# Designing a minibinder against ADP-ribosylation factor-like protein 3

Target, ADP-ribosylation factor-like protein 3: MGLLALLRKLRASSEQELRILLLGLDNAGKTTLLKHLANEDVTHITPTQGFNIKSVQSSGFKLNVWDIGGQRKIRPYWRNYFENTDVLIYVIDSSDRKRFDETAEELSELLNEEKLDGVPLLVFANKQDLLGAATPSELALGLALQTIKDRGWQIQACCACSGEGVQDGMNWICQTIKKK

Starting binder, 93 residues: DPPLRVTRIEAEVLEVDVEDGVLVAAVRLTFDDGGDLNMEWNIFVEVSPGTERRLQRAVRRFRRAAAALKRLLRRTPDAPVLVAEALRLFDRV

Predicted starting complex, target first:
């Protein structure tokens, strides 16, 4: 059962559109993850590779993908886009250690956004299949996730290319949304 | 720093797939510093006898939003205004 099927099942018990933000630095694997979630062949890449914002809309949900590392000058103008978000998914390239400080800073800024206050956070520690990838525990410590008290959070190891770990992260989201 | 200015808006319907119930559409805002903002919408509708009609309606909404954004560019090139309006207009497609 794919993510869209799970989200539609949750939609059947709700009158509101489910809004999901999928964020992370460029090259974290957001587009590959999005294609798995949309049940598309991951080998088919659109001509707009390097896309800054990608939205998947279906009856009952909206999944928005934002490449936040490349849009510093326009960040002040995107806050209204965060309104009414139900779940925040943040994707990290676990093997790109040079950018860990950058991604930690970006995530910290996101979590301080008033329009995202209280929104559950799922962190995908992506690219766990690569040599030298940081473990989920190592990333959680570096991101200071253990200090988060104002929202539900989870970190999930995954490989977006193979789909490994993606279902587990989605199960956590479904469980978290049901409790609301 | 002064706000970026938009120099060009490009809008395109990339794919309409009635069999799979998919519309793919994109908008590019080009800024005066040579950078851009690329937005792509992948709209999935439930596959049913009404799928083609729903996709055609989504295409019409996208084209109307793009035209409105291009009309706004003729009145102001300010990136904050145009980005906010683009996000608002296309959130509803």
């Amino acid at each position: 059962m794919g993510l869209l099927a799970l989200l539609r099942k949750l939609r059947a018990s709700s009158e509101q559109e489910l809004r999901i933000l999928l964020l992370g630095l460029d090259n974290a694997g957001k587009t590959t993850l999005l294609k798995h979630l949309a049940n598309e062949d991951v080998t088919h890449i659109t001509p707009t590779q390097g896309f800054n914002i990608k939205s998947v809309q279906s009856s009952g949900f909206k999944l928005n993908v934002w490449d936040i590392g490349g849009q510093r000058k326009i960040r002040p103008y995107w806050r209204n886009y965060f309104e009414n978000t139900d779940v925040l998914i943040y994707v990290i390239d676990s093997s790109d250690r040079k950018r860990f400080d950058e991604t930690a800073e970006e995530l910290s800024e996101l979590l301080n956004e008033e329009k995202l206050d209280g929104v559950p956070l799922l962190v995908f520690a992506n690219k766990q299949d690569l040599l030298g990838a940081a473990t989920p525990s190592e990333l959680a410590l570096g991101l200071a996730l253990q200090t988060i008290k104002d929202r539900g959070w989870q970190i999930q190891a995954c490989c977006a290319c193979s789909g490994e770990g993606v279902q587990d992260g989605m199960n956590w989201i479904c469980q978290t949304i049901k409790k609301k | 720093d002064p706000p970026l200015r938009v120099t060009r808006i490009e809008a395109e319907v990339l794919e309409v797939d009635v069999e799979d119930g998919v519309l793919v559409a994109a908008v590019r805002l080009t800024f005066d510093d040579g950078g851009d903002l690329n937005m792509e919408w992948n709209i999935f509708v439930e596959v049913s006898p009404g799928t083609e009609r729903r996709l055609q309606r989504a295409v019409r909404r996208f084209r109307r939003a793009a035209a409105a954004l291009k009309r706004l560019l003729r009145r102001t090139p300010d990136a904050p205004v145009l980005v906010a309006e683009a996000l608002r207009l296309f959130d509803r497609v």

The binder's third strand pairs with the target strand running from Phe51 to Ser58, joining their sheets through backbone hydrogen bonds. The binder's second helix lies against target Tyr77 and Tyr81, while binder Asp33 and Asp91 form salt bridges with target Lys73 and with Arg19 and Lys62, respectively.

All structures and binding effects here are computed, and none is an experimental measurement. Each mutant is compared with the parent sequence, the best design up to that point.

## The rim and the pairing strand

What happens when binder Pro3, in the opening loop, changes to Ala?

Result: Predicted binding is about the same, and the parent sequence stays. Proline only grazes target Tyr77, and alanine makes no lasting contact. The binder shifts and gives up some packing on target Ile74 and Trp78, at no evident cost.

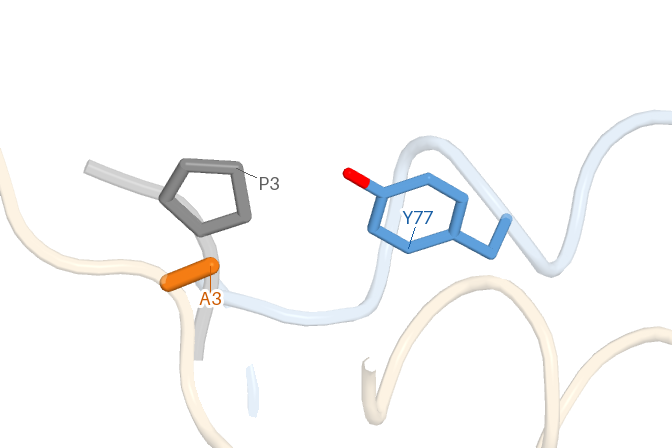
Pro3 to Ala near target Tyr77, with the old side chain gray, the new one orange and target residues blue. Dashes in these pictures mark polar contacts in a single prediction; the text counts only contacts that most of the models share.

How does binder Glu40 to Lys, in the third strand, fare?

Result: Predicted binding is weaker, and the replacement is dropped. Glutamate packs against target Phe51 and forms a salt bridge with Lys54. The mutant has no reliable placement, plausibly because repulsion replaces that attraction.

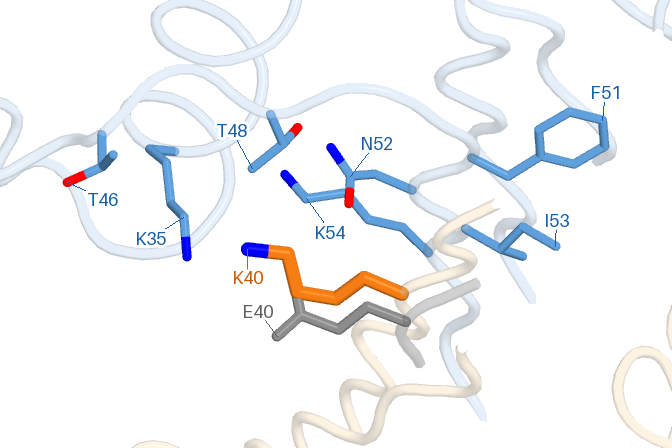
Glu40 to Lys, with target residues including Phe51 and Lys54.

What about binder Pro3 to Gln together with Phe31 to Asp, in the second strand?

Result: The pair comes out behind in the prediction and is discarded. Its binding geometry is uncertain. Phe31 covers target Ile74, a nonpolar surface that probably suits aspartate poorly, though a contribution from Gln3 cannot be excluded.

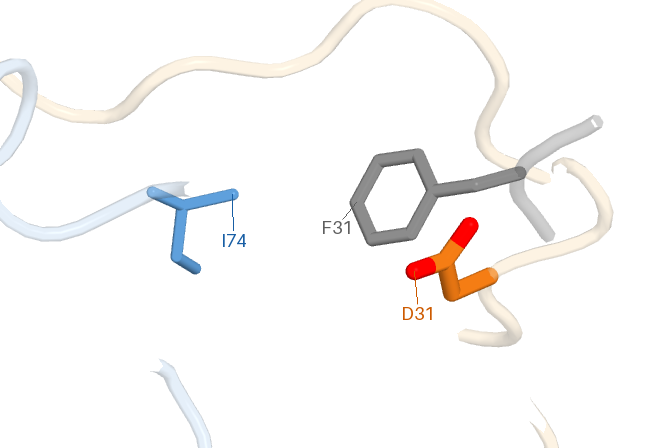
Phe31 to Asp near target Ile74, with the mutant overlaid on the parent's pose.

What follows from binder Asn42 to Ile and Phe44 to His, both in the third strand?

Result: Predicted affinity increases, and this mutant becomes the parent sequence. Ile42 keeps asparagine's contact with target Val56 and adds Ile45. Binder His44 trades target Ala38 and Val56 for Val42 while staying against Ser58. Both retain their backbone pairing. Isoleucine favors strands and suits nonpolar neighbors, but neither replacement can take the credit alone.

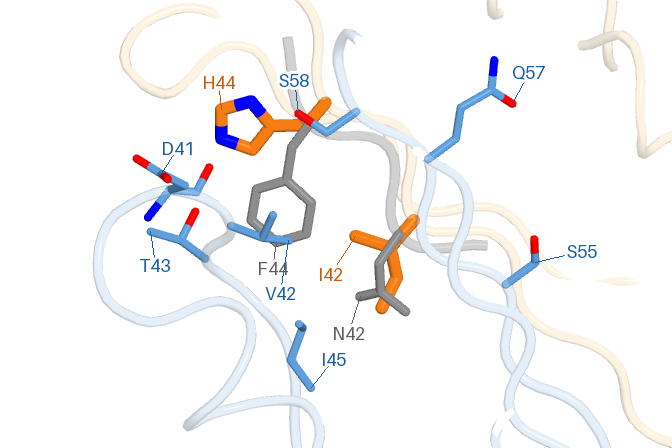
Asn42 to Ile and Phe44 to His, with target residues including Val42, Ile45 and Ser58.

## Across the binder's sheet

How does binder Ala26 to Lys, in the second strand, compare?

Result: It is predicted to impair binding and is set aside. Alanine rests against target Phe51, whereas lysine finds no steady partner. The binder shifts, gaining contacts along its third strand but losing others, including the hydrogen bond from its Glu15 to target His44. A long, charged side chain may fit poorly here.

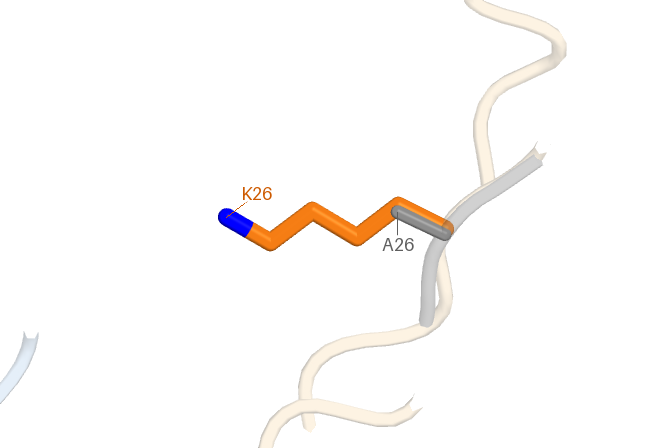
Ala26 to Lys, with the parent overlaid on the new pose and no target residue near enough to draw.

What if binder Leu37, in the third strand, changes to Lys?

Result: Predicted affinity decreases sharply, so leucine stays. It lies against target Asn52 and Ile74, while the lysine mutant cannot be placed with confidence. Burying a charge beside isoleucine is a likely cost.

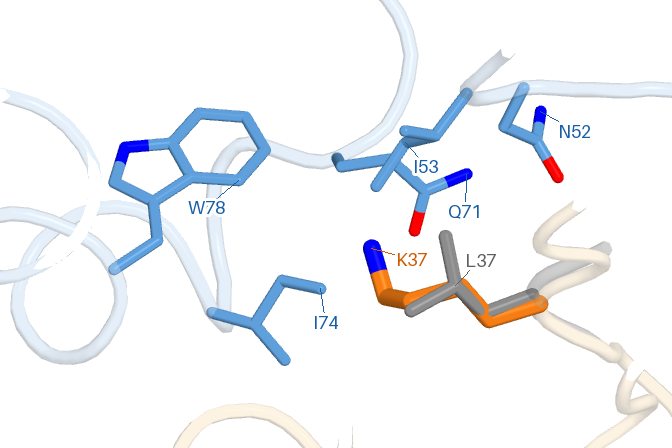
Leu37 to Lys overlaid on the parent's pose, with target residues including Asn52, Ile53 and Ile74.

What is the effect of binder Asp17 to Asn, in the first strand?

Result: Predicted binding is much weaker, and aspartate is kept. It touches and hydrogen-bonds to target His44; the mutant has no dependable pose. Asparagine is similar in size, which suggests that the charge or the oxygen acceptor it replaces matters.

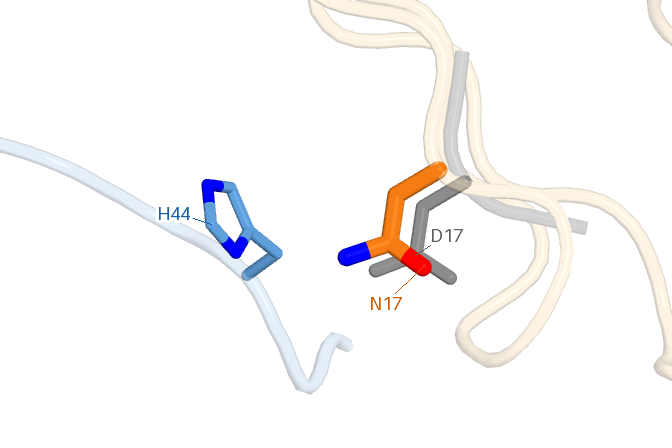
Asp17 to Asn beside target His44.

What happens with binder Ile42 to Tyr, back in the third strand?

Result: The replacement is computed to be strongly unfavorable and is dropped. Isoleucine fits against target Ile45 and Val56. With tyrosine, no convincing arrangement emerges, perhaps because the ring crowds the paired strands.

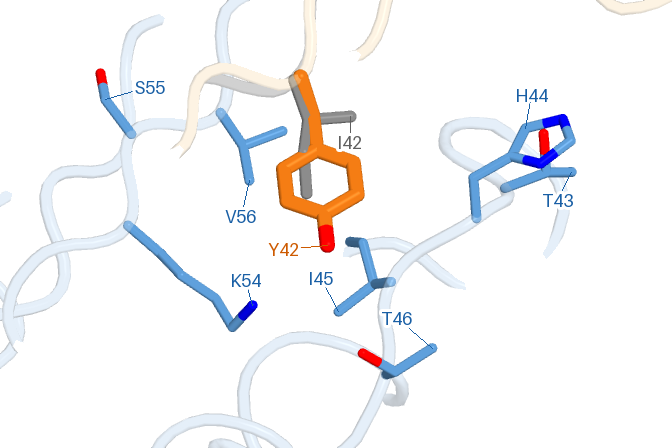
Ile42 to Tyr overlaid on the parent's pose, with target residues including Ile45 and Val56.

What about binder Val22 to Leu, in the second strand, with Asn38 to His, in the third?

Result: This mutant comes out far behind in the prediction and is not kept. Val22 touches target His44, and Asn38 hydrogen-bonds around target Gly50, Asn52 and Ile53. The mutant's placement is unreliable, and either larger side chain could be responsible.

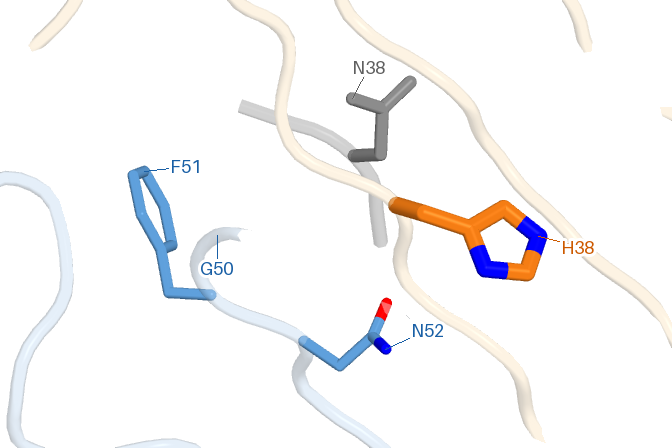
Asn38 to His beside target Gly50, Phe51 and Asn52.

How does binder Asp36 to Ala, early in the third strand, fare?

Result: Predicted binding is stronger, making this the new parent sequence. Aspartate only brushes target Asn52 and Gln71. With alanine the binder shifts, and the backbones of its residues 36 and 38 bond to target Phe51. Binder Leu37 moves from target Asn52 and Ile74 onto Phe51. Removing a little-used charge may let the strands pair further.

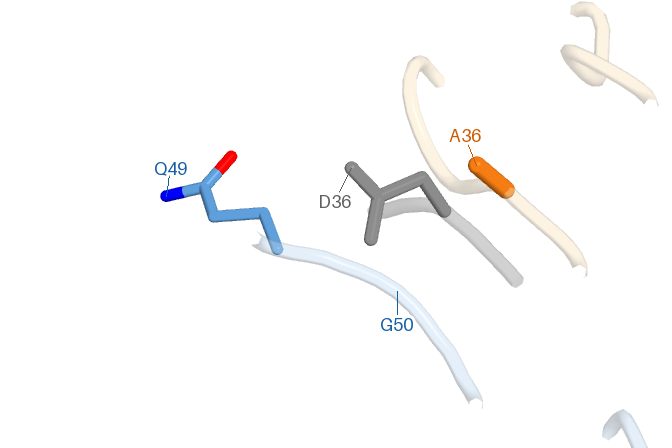
Asp36 to Ala near target Gln49 and Gly50.

## The flanking loops and the helix face

What follows from binder Glu15 to Ile, in the first strand, with Ile42 to Val?

Result: Predicted affinity falls steeply, and both are discarded. Ile15 cannot reproduce glutamate's hydrogen bond to target His44. Valine at binder position 42 keeps the backbone pairing and target Val56, but no longer reaches target Val42. Either loss could matter.

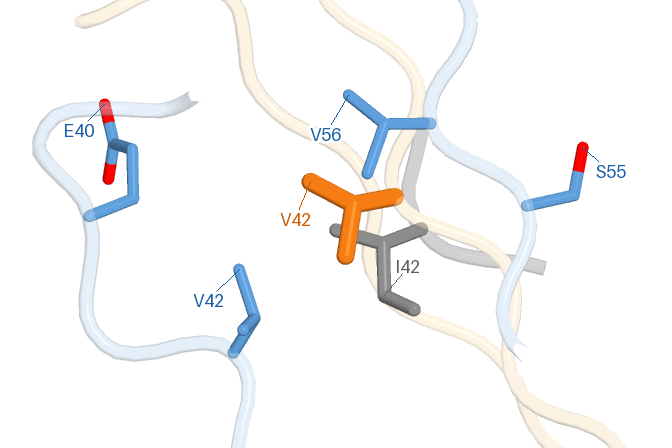
Ile42 to Val, with target Glu40, Val42, Ser55 and Val56.

What if binder Asp20, in a loop, changes to Arg?

Result: The change is computed to be unfavorable, so aspartate remains. It has no steady target contact, and arginine merely skims target Glu40. Farther away, the binder's helix loses some packing on target Tyr77 and Asn80. A nearby opposite charge is apparently not enough.

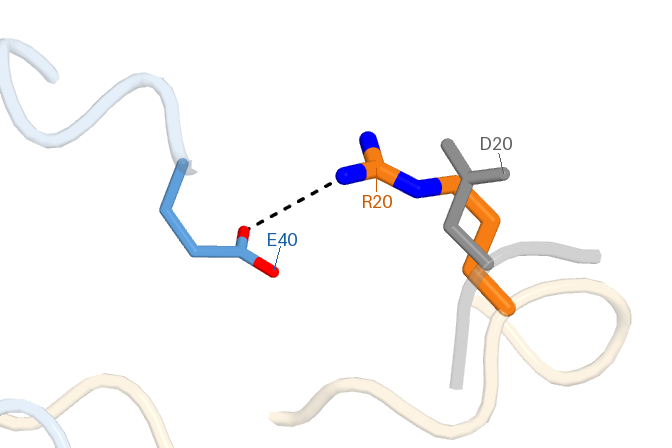
Asp20 to Arg near target Glu40.

How do binder Leu14 to Met, in the first strand, and Ala84 to Val, in the second helix, compare?

Result: Together they are predicted to impair binding severely and are dropped. Position 14 trades target Ile45 for His44. Ala84 grazes target Asn80, whereas valine presses on Tyr77, and binder Ala79 and Leu87 lose contacts. Extra bulk may displace the helix, but methionine's part is unresolved.

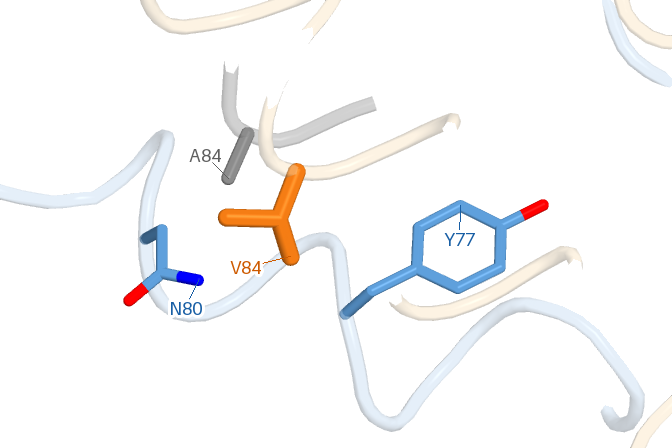
Ala84 to Val beside target Tyr77 and Asn80.

What is the effect of binder His44 to Tyr, in the third strand?

Result: Predicted binding is far weaker, and histidine stays. Tyrosine preserves the contacts with target Glu40, Gln57 and Ser58 and adds Val42 and Val56. The contacts do not explain the loss, and touching more of the target is no guarantee of improvement.

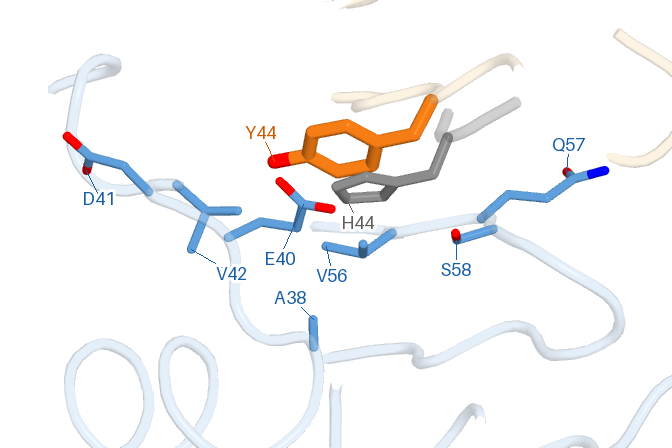
Binder His44 to Tyr, with target residues including Glu40, Val42, Val56 and Ser58.

What happens with binder Leu14 to Glu?

Result: It comes out behind in the prediction, so leucine is retained. Both side chains lie against target Ile45, but a carboxylate is probably a poorer partner for that nonpolar residue.

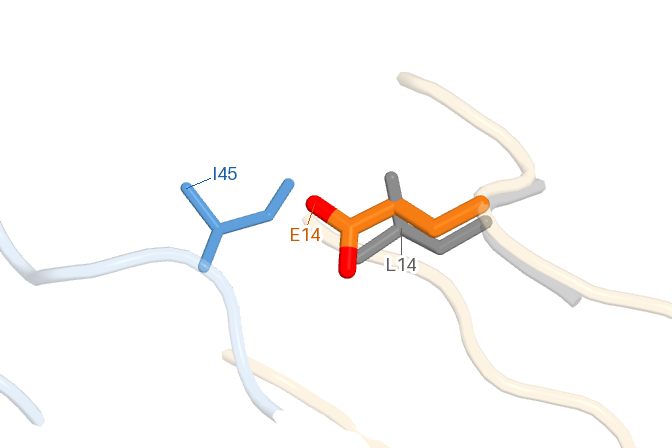
Leu14 to Glu beside target Ile45.

How does binder Leu87 to Val, in the second helix, fare?

Result: It is predicted to improve binding and is carried forward. Like leucine, valine sits against target Asn80 and Tyr81, and binder Asp91 gains a hydrogen bond to Lys62 of the target. The shorter side chain may seat the helix better, although that bond also appears in unfavorable mutants and cannot alone explain the gain.

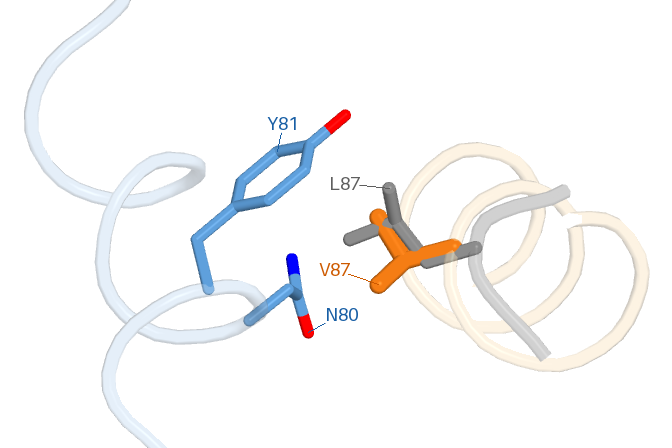
Leu87 to Val beside target Asn80 and Tyr81.

## The whole interface

The best design combines Asp36 to Ala, Asn42 to Ile, Phe44 to His and Leu87 to Val. Its predicted binding is much stronger than the starting binder's, and its interface is modelled with confidence.

Final sequence: DPPLRVTRIEAEVLEVDVEDGVLVAAVRLTFDDGGALNMEWIIHVEVSPGTERRLQRAVRRFRRAAAALKRLLRRTPDAPVLVAEAVRLFDRV

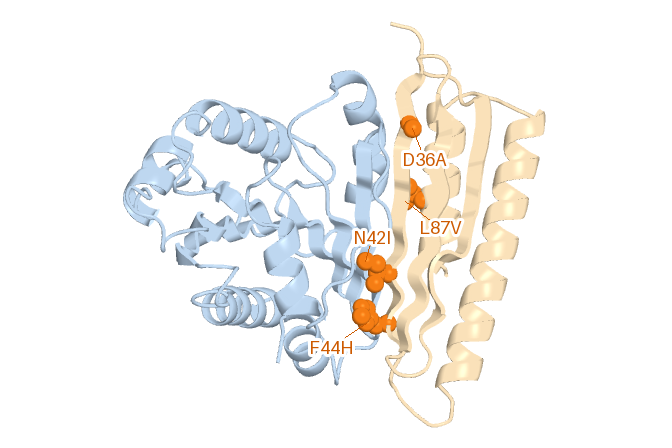
The final complex, with the target pale blue, the binder pale orange and the replaced side chains as orange spheres.

The predictions favor extended backbone pairing between binder residues 36 to 44 and target Phe51 to Gln57. Along that binder strand, they favor small, uncharged Ala36, nonpolar Leu37, acidic Glu40 facing target Lys54, and Ile42 and His44 over tyrosine at either position.

Beside the strand, the favored binder keeps Ala26 small, Leu14 nonpolar and Asp17 acidic. It also retains Glu15, Phe31 and Asn38, though these are changed only in pairs, and the untested salt bridges of Asp33 and Asp91. On the helix, compact Val87 suits target Asn80 and Tyr81.

The predictions argue against positive charge at binder positions 20, 26, 37 and 40, charge against nonpolar target patches, and larger rings along the paired strand.